# Reading a nanobody's interface with a RelE/ParE toxin

The starting design is a 112-residue nanobody set against a largely helical surface of its target, a type II toxin-antitoxin system RelE/ParE family toxin from Nitrososphaerota. Every structure and outcome here comes from prediction rather than measurement.

Target: MSRNPKKWDFTKPEDFRSQVLKLLPSLRPKLTEVMTALSESENPIASHKKKITPHGEFYTERLNDDYRLSFNVDFKNRRIIIIRVGAHKSVYGKK

Starting design: EVQLVESGGGLVQAGGSLRLSCVASGITSSLELAAWYRQPPGNERDWVATIDGGSTEYADSVKGRFTVSRDNAKNTLYLQMNSLEPEDTATYYCWDGDLLIWGQGTLVTVSS

Numbering runs sequentially along each chain, not by an antibody scheme. The binder's CDR1, CDR2 and CDR3 loops converge on target R17, while CDR3 also reaches target K12, F16, R28, L31, T32 and M35. Framework residues meet target P25, P29 and T32. Every edit is to the binder and is judged against the working design, the best so far.

## 1. E57Q

Problem: E57, in CDR2, has no steady target contact. Is the E57Q variant predicted to bind more tightly or more loosely?

Solution: More tightly, in the model, and Q57 joins the working design. It makes no steady contact either, so the contacts leave the gain unexplained.

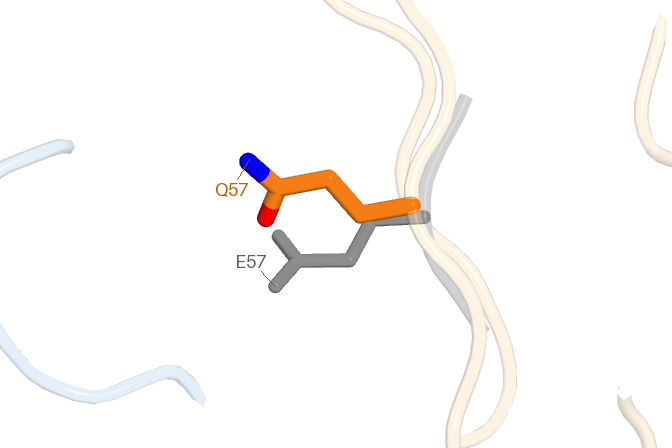
E57Q, with the old side chain gray and the new one orange; target residues, blue in close-ups, are too distant to appear. Only one of the repeated predictions is pictured each time, with dashes for its possible hydrogen bonds; the discussion ignores those that don't recur across predictions.

## 2. L33W

Problem: L33, in CDR1, rests against target R17 and L21. Does L33W leave predicted binding intact?

Solution: No, predicted binding is badly impaired, and L33 stays. The variant cannot be placed confidently on the target. Tryptophan's double ring may be too bulky here.

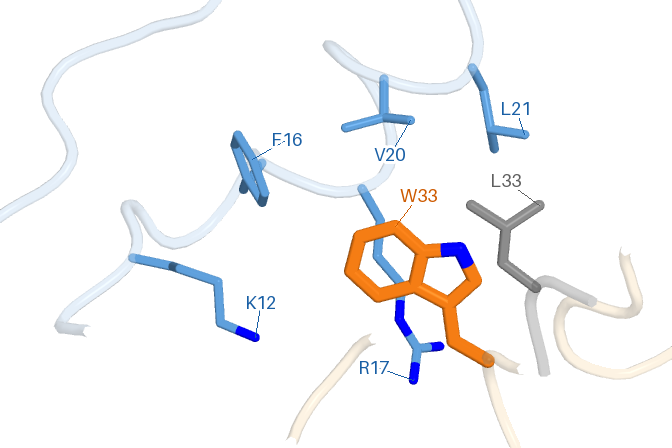
L33W beside target K12, F16, R17, V20 and L21.

## 3. D98G

Problem: D98, in CDR3, forms a salt bridge with target R17 and a backbone hydrogen bond to target K12. How does D98G affect recognition?

Solution: Predicted recognition suffers, so D98 stays. Glycine keeps the backbone bond but loses the salt bridge, suggesting that the negative charge matters.

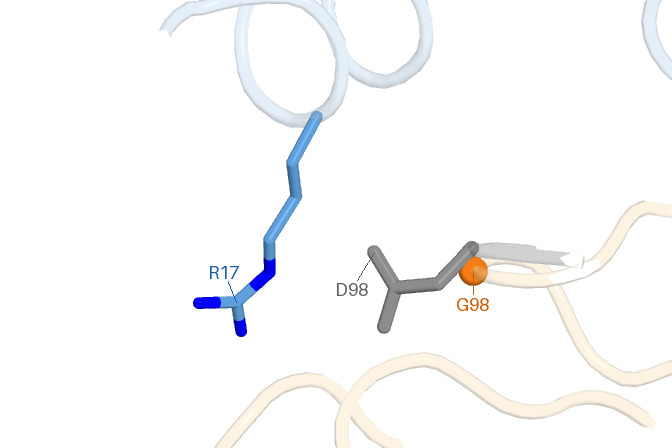
D98G beside target R17.

## 4. I101A

Problem: I101, in CDR3, only grazes target T32. Could I101A cost the binder some grip?

Solution: Yes, the predicted grip loosens greatly, and I101 stays. Alanine also grazes target T32, so the contacts offer no explanation. Isoleucine may help support the loop's shape.

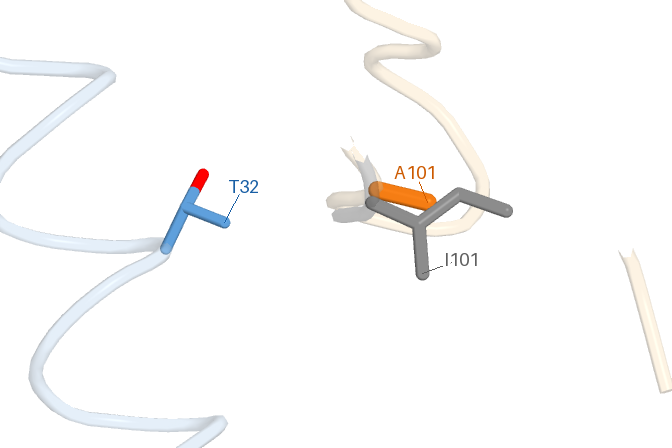
I101A beside target T32.

## 5. D52F and L99D

Problem: In the working design, CDR2's D52 lies against target L21, and CDR3's L99 brushes target K12. Does binding survive D52F with L99D intact?

Solution: No, it is predicted to weaken sharply, and neither is kept. F52 contacts target R17 and L21, while D99 only brushes target K12. Removing an acid near the arginine may hurt, but either edit could be responsible.

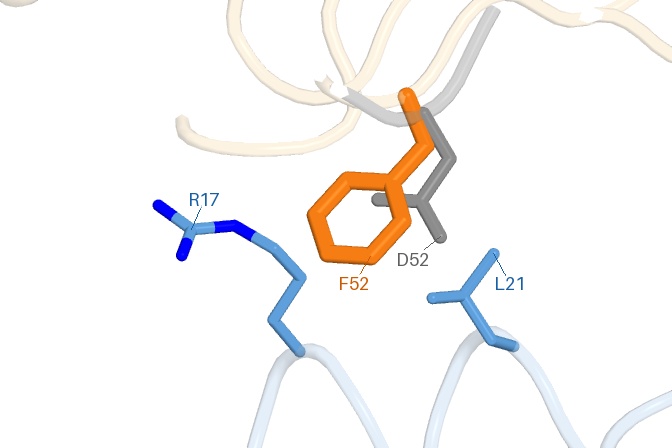
D52F beside target R17 and L21.

## 6. S30N and L100V

Problem: CDR1's S30 has no steady target contact, while CDR3's L100 nestles against target F16, L31, T32 and M35. Assume S30N and L100V are introduced. Is binding predicted to drop?

Solution: No, it is predicted to rise, and both are carried forward. N30 stays clear of the target, V100 keeps leucine's partners, and binder W95 now touches target V20. Valine may seat more snugly in this mostly nonpolar patch, though neither edit can be credited alone.

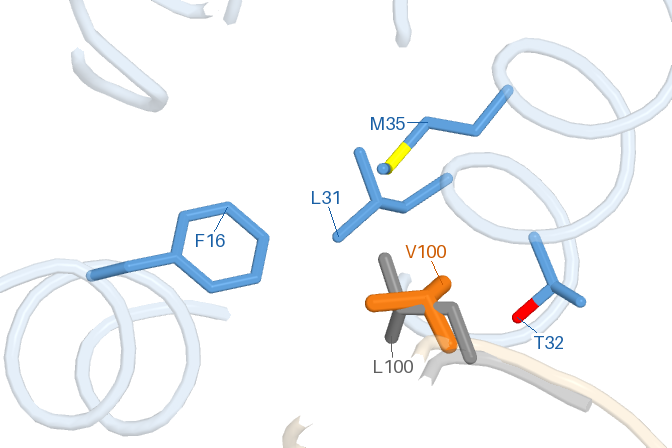
L100V beside target F16, L31, T32 and M35.

## 7. L33F

Problem: L33 still rests against target R17 and L21. Is the L33F variant a tighter or a looser binder?

Solution: Tighter, by prediction, and F33 enters the working design. The ring keeps those partners and adds target V20, while binder E32 goes from touching target R17 to forming a salt bridge with it. Phenylalanine seems to fill the space better than leucine without tryptophan's bulk.

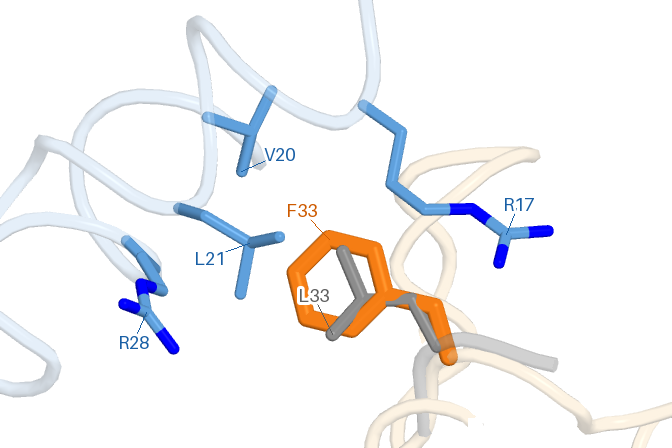
L33F beside target R17, V20, L21 and R28.

## 8. E32P and F33M

Problem: In CDR1, E32 pairs its charge with target R17, and F33 covers target R17, V20 and L21. Do E32P and F33M leave binding intact?

Solution: No, predicted binding falls steeply, and both are discarded. M33 keeps the same neighbours, but P32 hardly reaches target R17. The lost salt bridge, proline's backbone constraint or the missing ring could each contribute.

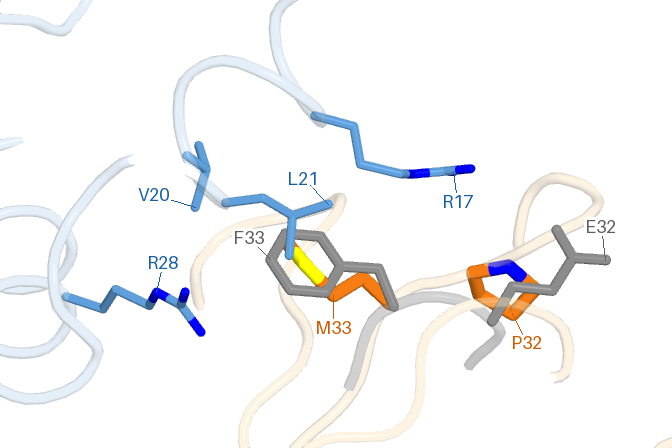
E32P and F33M beside target R17, V20, L21 and R28.

## 9. V100G

Problem: V100 sits against target F16, L31, T32 and M35. What does V100G do to recognition?

Solution: Predicted recognition suffers greatly, and V100 stays. No reliable bound arrangement emerges. Glycine probably leaves the nonpolar patch uncovered and may make CDR3 floppier.

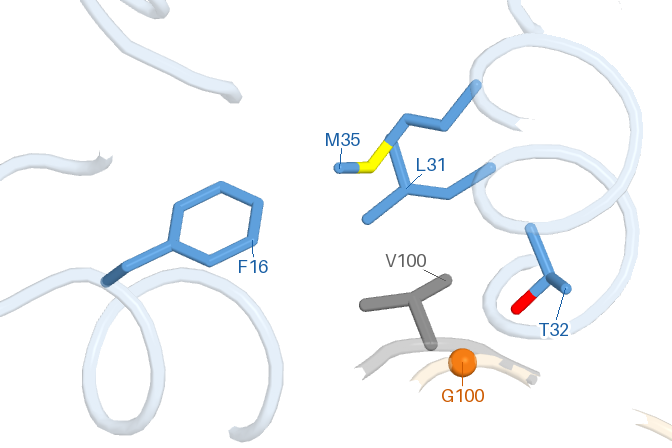
V100G beside target F16, L31, T32 and M35.

## 10. T28G and E32D

Problem: In CDR1, T28 has no steady target contact, and E32 forms a salt bridge with target R17. Could T28G with E32D cost some grip?

Solution: No, the predicted grip stays about the same, and the working design is unchanged. G28 makes no steady contact, and D32 preserves the salt bridge. Charge appears to matter more than length at position 32.

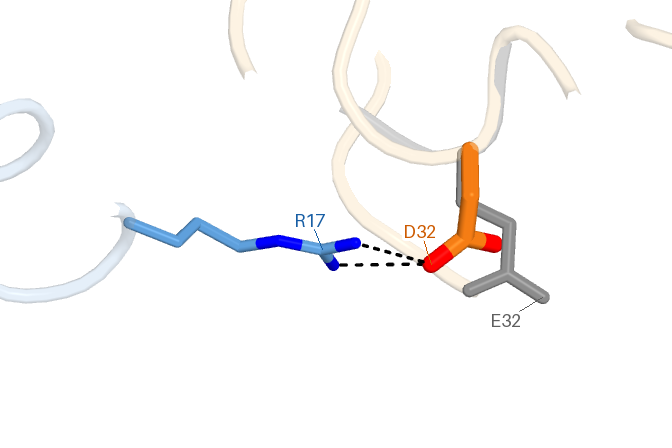
E32D beside target R17.

## 11. D98Y and V100L

Problem: D98 bonds to target K12 and R17, and V100 meets target F16, L31, T32 and M35. Does binding survive D98Y with V100L intact?

Solution: No, it weakens greatly in the model, and neither is kept. L100 has valine's partners. Y98 retains the backbone bond to target K12 but loses the salt bridge to target R17. That loss is a likely contributor, as with D98G, though leucine may share the blame.

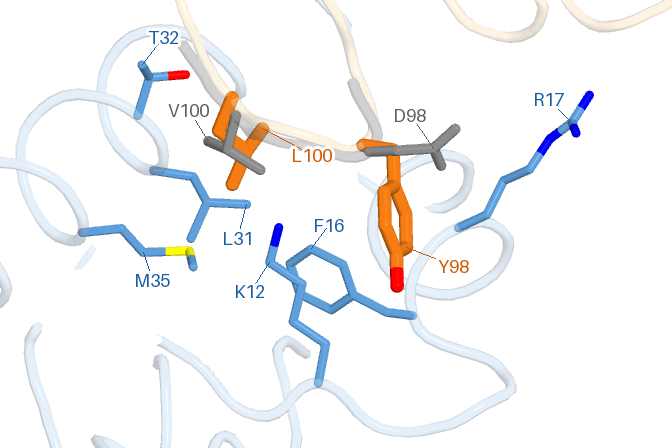
D98Y and V100L beside target K12, F16, R17, L31, T32 and M35.

## 12. F33M and W95E

Problem: F33 covers target R17, V20 and L21. CDR3's W95 leans on target R28 and hydrogen-bonds to target T32. Assume F33M and W95E are introduced. Is binding predicted to drop?

Solution: Yes, it is predicted to drop steeply, and both are discarded. The model finds no convincing placement. Glutamate might seem suited to target R28, but losing the aromatic rings plausibly strips away too much packing. Each edit's share is unknown.

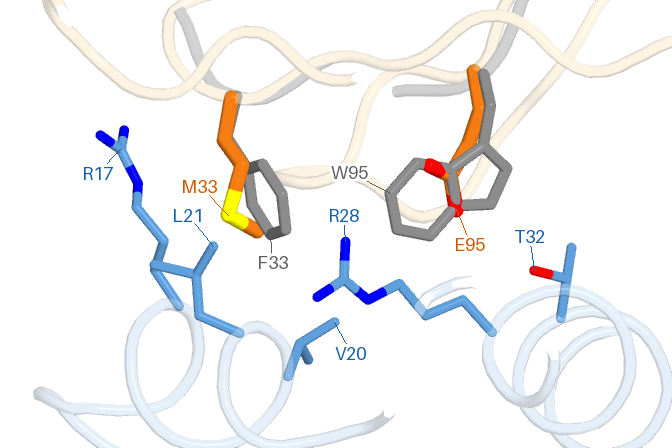
F33M and W95E, overlaid on the earlier design's pose, beside target R17, V20, L21, R28 and T32.

## 13. V100W

Problem: V100 occupies the patch formed by target F16, L31, T32 and M35. Is the V100W variant a tighter or a looser binder?

Solution: Much looser, by prediction, so V100 stays. The variant's position on the target is uncertain. Tryptophan probably overfills a space that accepts valine and leucine.

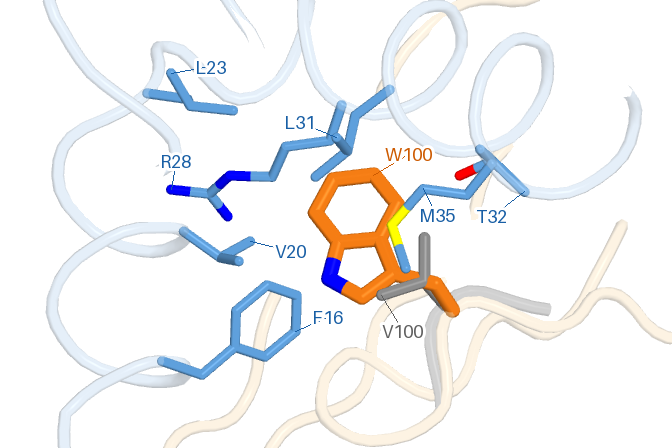
V100W, overlaid on the earlier design's pose, beside target F16, V20, L23, R28, L31, T32 and M35.

## 14. G53D

Problem: G53, in CDR2, has no steady target contact. Does G53D leave binding intact?

Solution: Yes, predicted binding is essentially untouched, and G53 stays. D53 only skims target R17, which already has acidic partners, so another acid may have little to add.

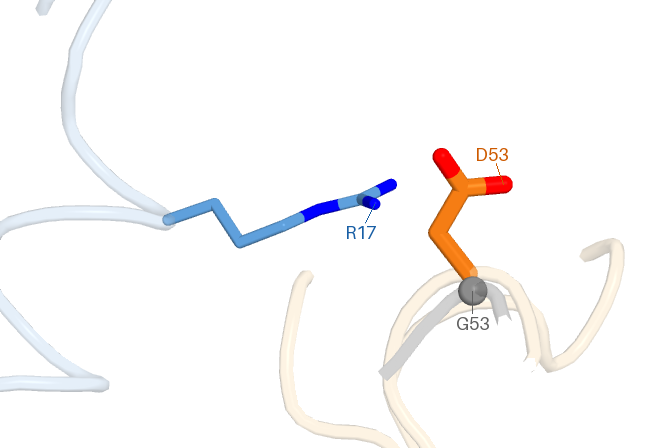
G53D beside target R17.

## 15. F33W

Problem: F33 lies across target R17, V20 and L21. How does F33W affect recognition?

Solution: Predicted recognition suffers greatly, and F33 stays. W33 touches the same residues, but binder D52 loses its contact with target L21. As with L33W, the larger ring may crowd the interface.

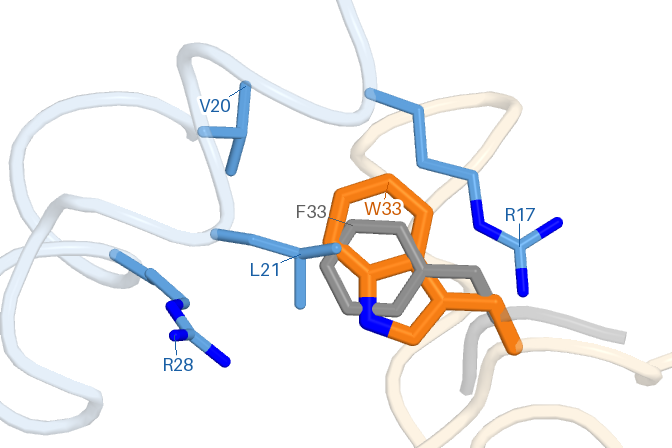
F33W beside target R17, V20, L21 and R28.

## 16. V100M

Problem: V100 contacts target F16, L31, T32 and M35. Could V100M cost the binder some grip?

Solution: No, the predicted grip stays about level, and V100 is retained. Methionine keeps the same partners, its flexible nonpolar chain presumably adapting to the space.

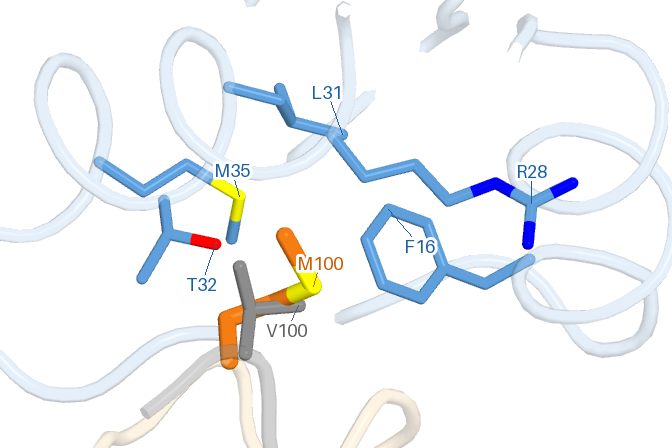
V100M beside target F16, R28, L31, T32 and M35.

## What this target wants

The best design comes from variant 7 and carries S30N, L33F, E57Q and L100V. Its interface is confidently modelled, and it is predicted to bind far better than the start.

Final design: EVQLVESGGGLVQAGGSLRLSCVASGITSNLEFAAWYRQPPGNERDWVATIDGGSTQYADSVKGRFTVSRDNAKNTLYLQMNSLEPEDTATYYCWDGDLVIWGQGTLVTVSS

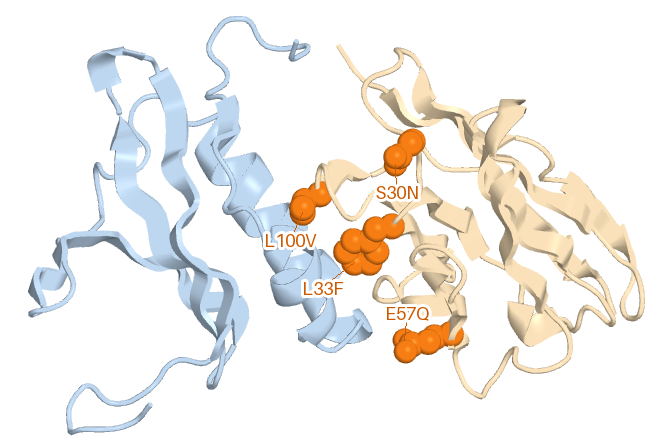
The final complex, with the target pale blue, the binder pale orange and side chains differing from the start as orange spheres.

The predictions favor acids around target R17, supplied by binder D98, D52 and either glutamate or aspartate at position 32. They also favor nonpolar side chains of the right size: phenylalanine at binder position 33 against target R17, V20 and L21, and valine or methionine at position 100 against target F16, L31, T32 and M35.

Binder W95 completes the interface at target R28 and T32, alongside the untested framework residues Y37, W47 and W102 around target P25, P29 and T32. Binder I101 is worth keeping despite its faint contact.

The predictions argue against tryptophan at binder positions 33 and 100, glycine at 100, alanine at 101 and removing the charge at 98. Variants that replace binder E32 or D52 with an uncharged residue, or W95 with glutamate, also fare poorly, though each carries another edit.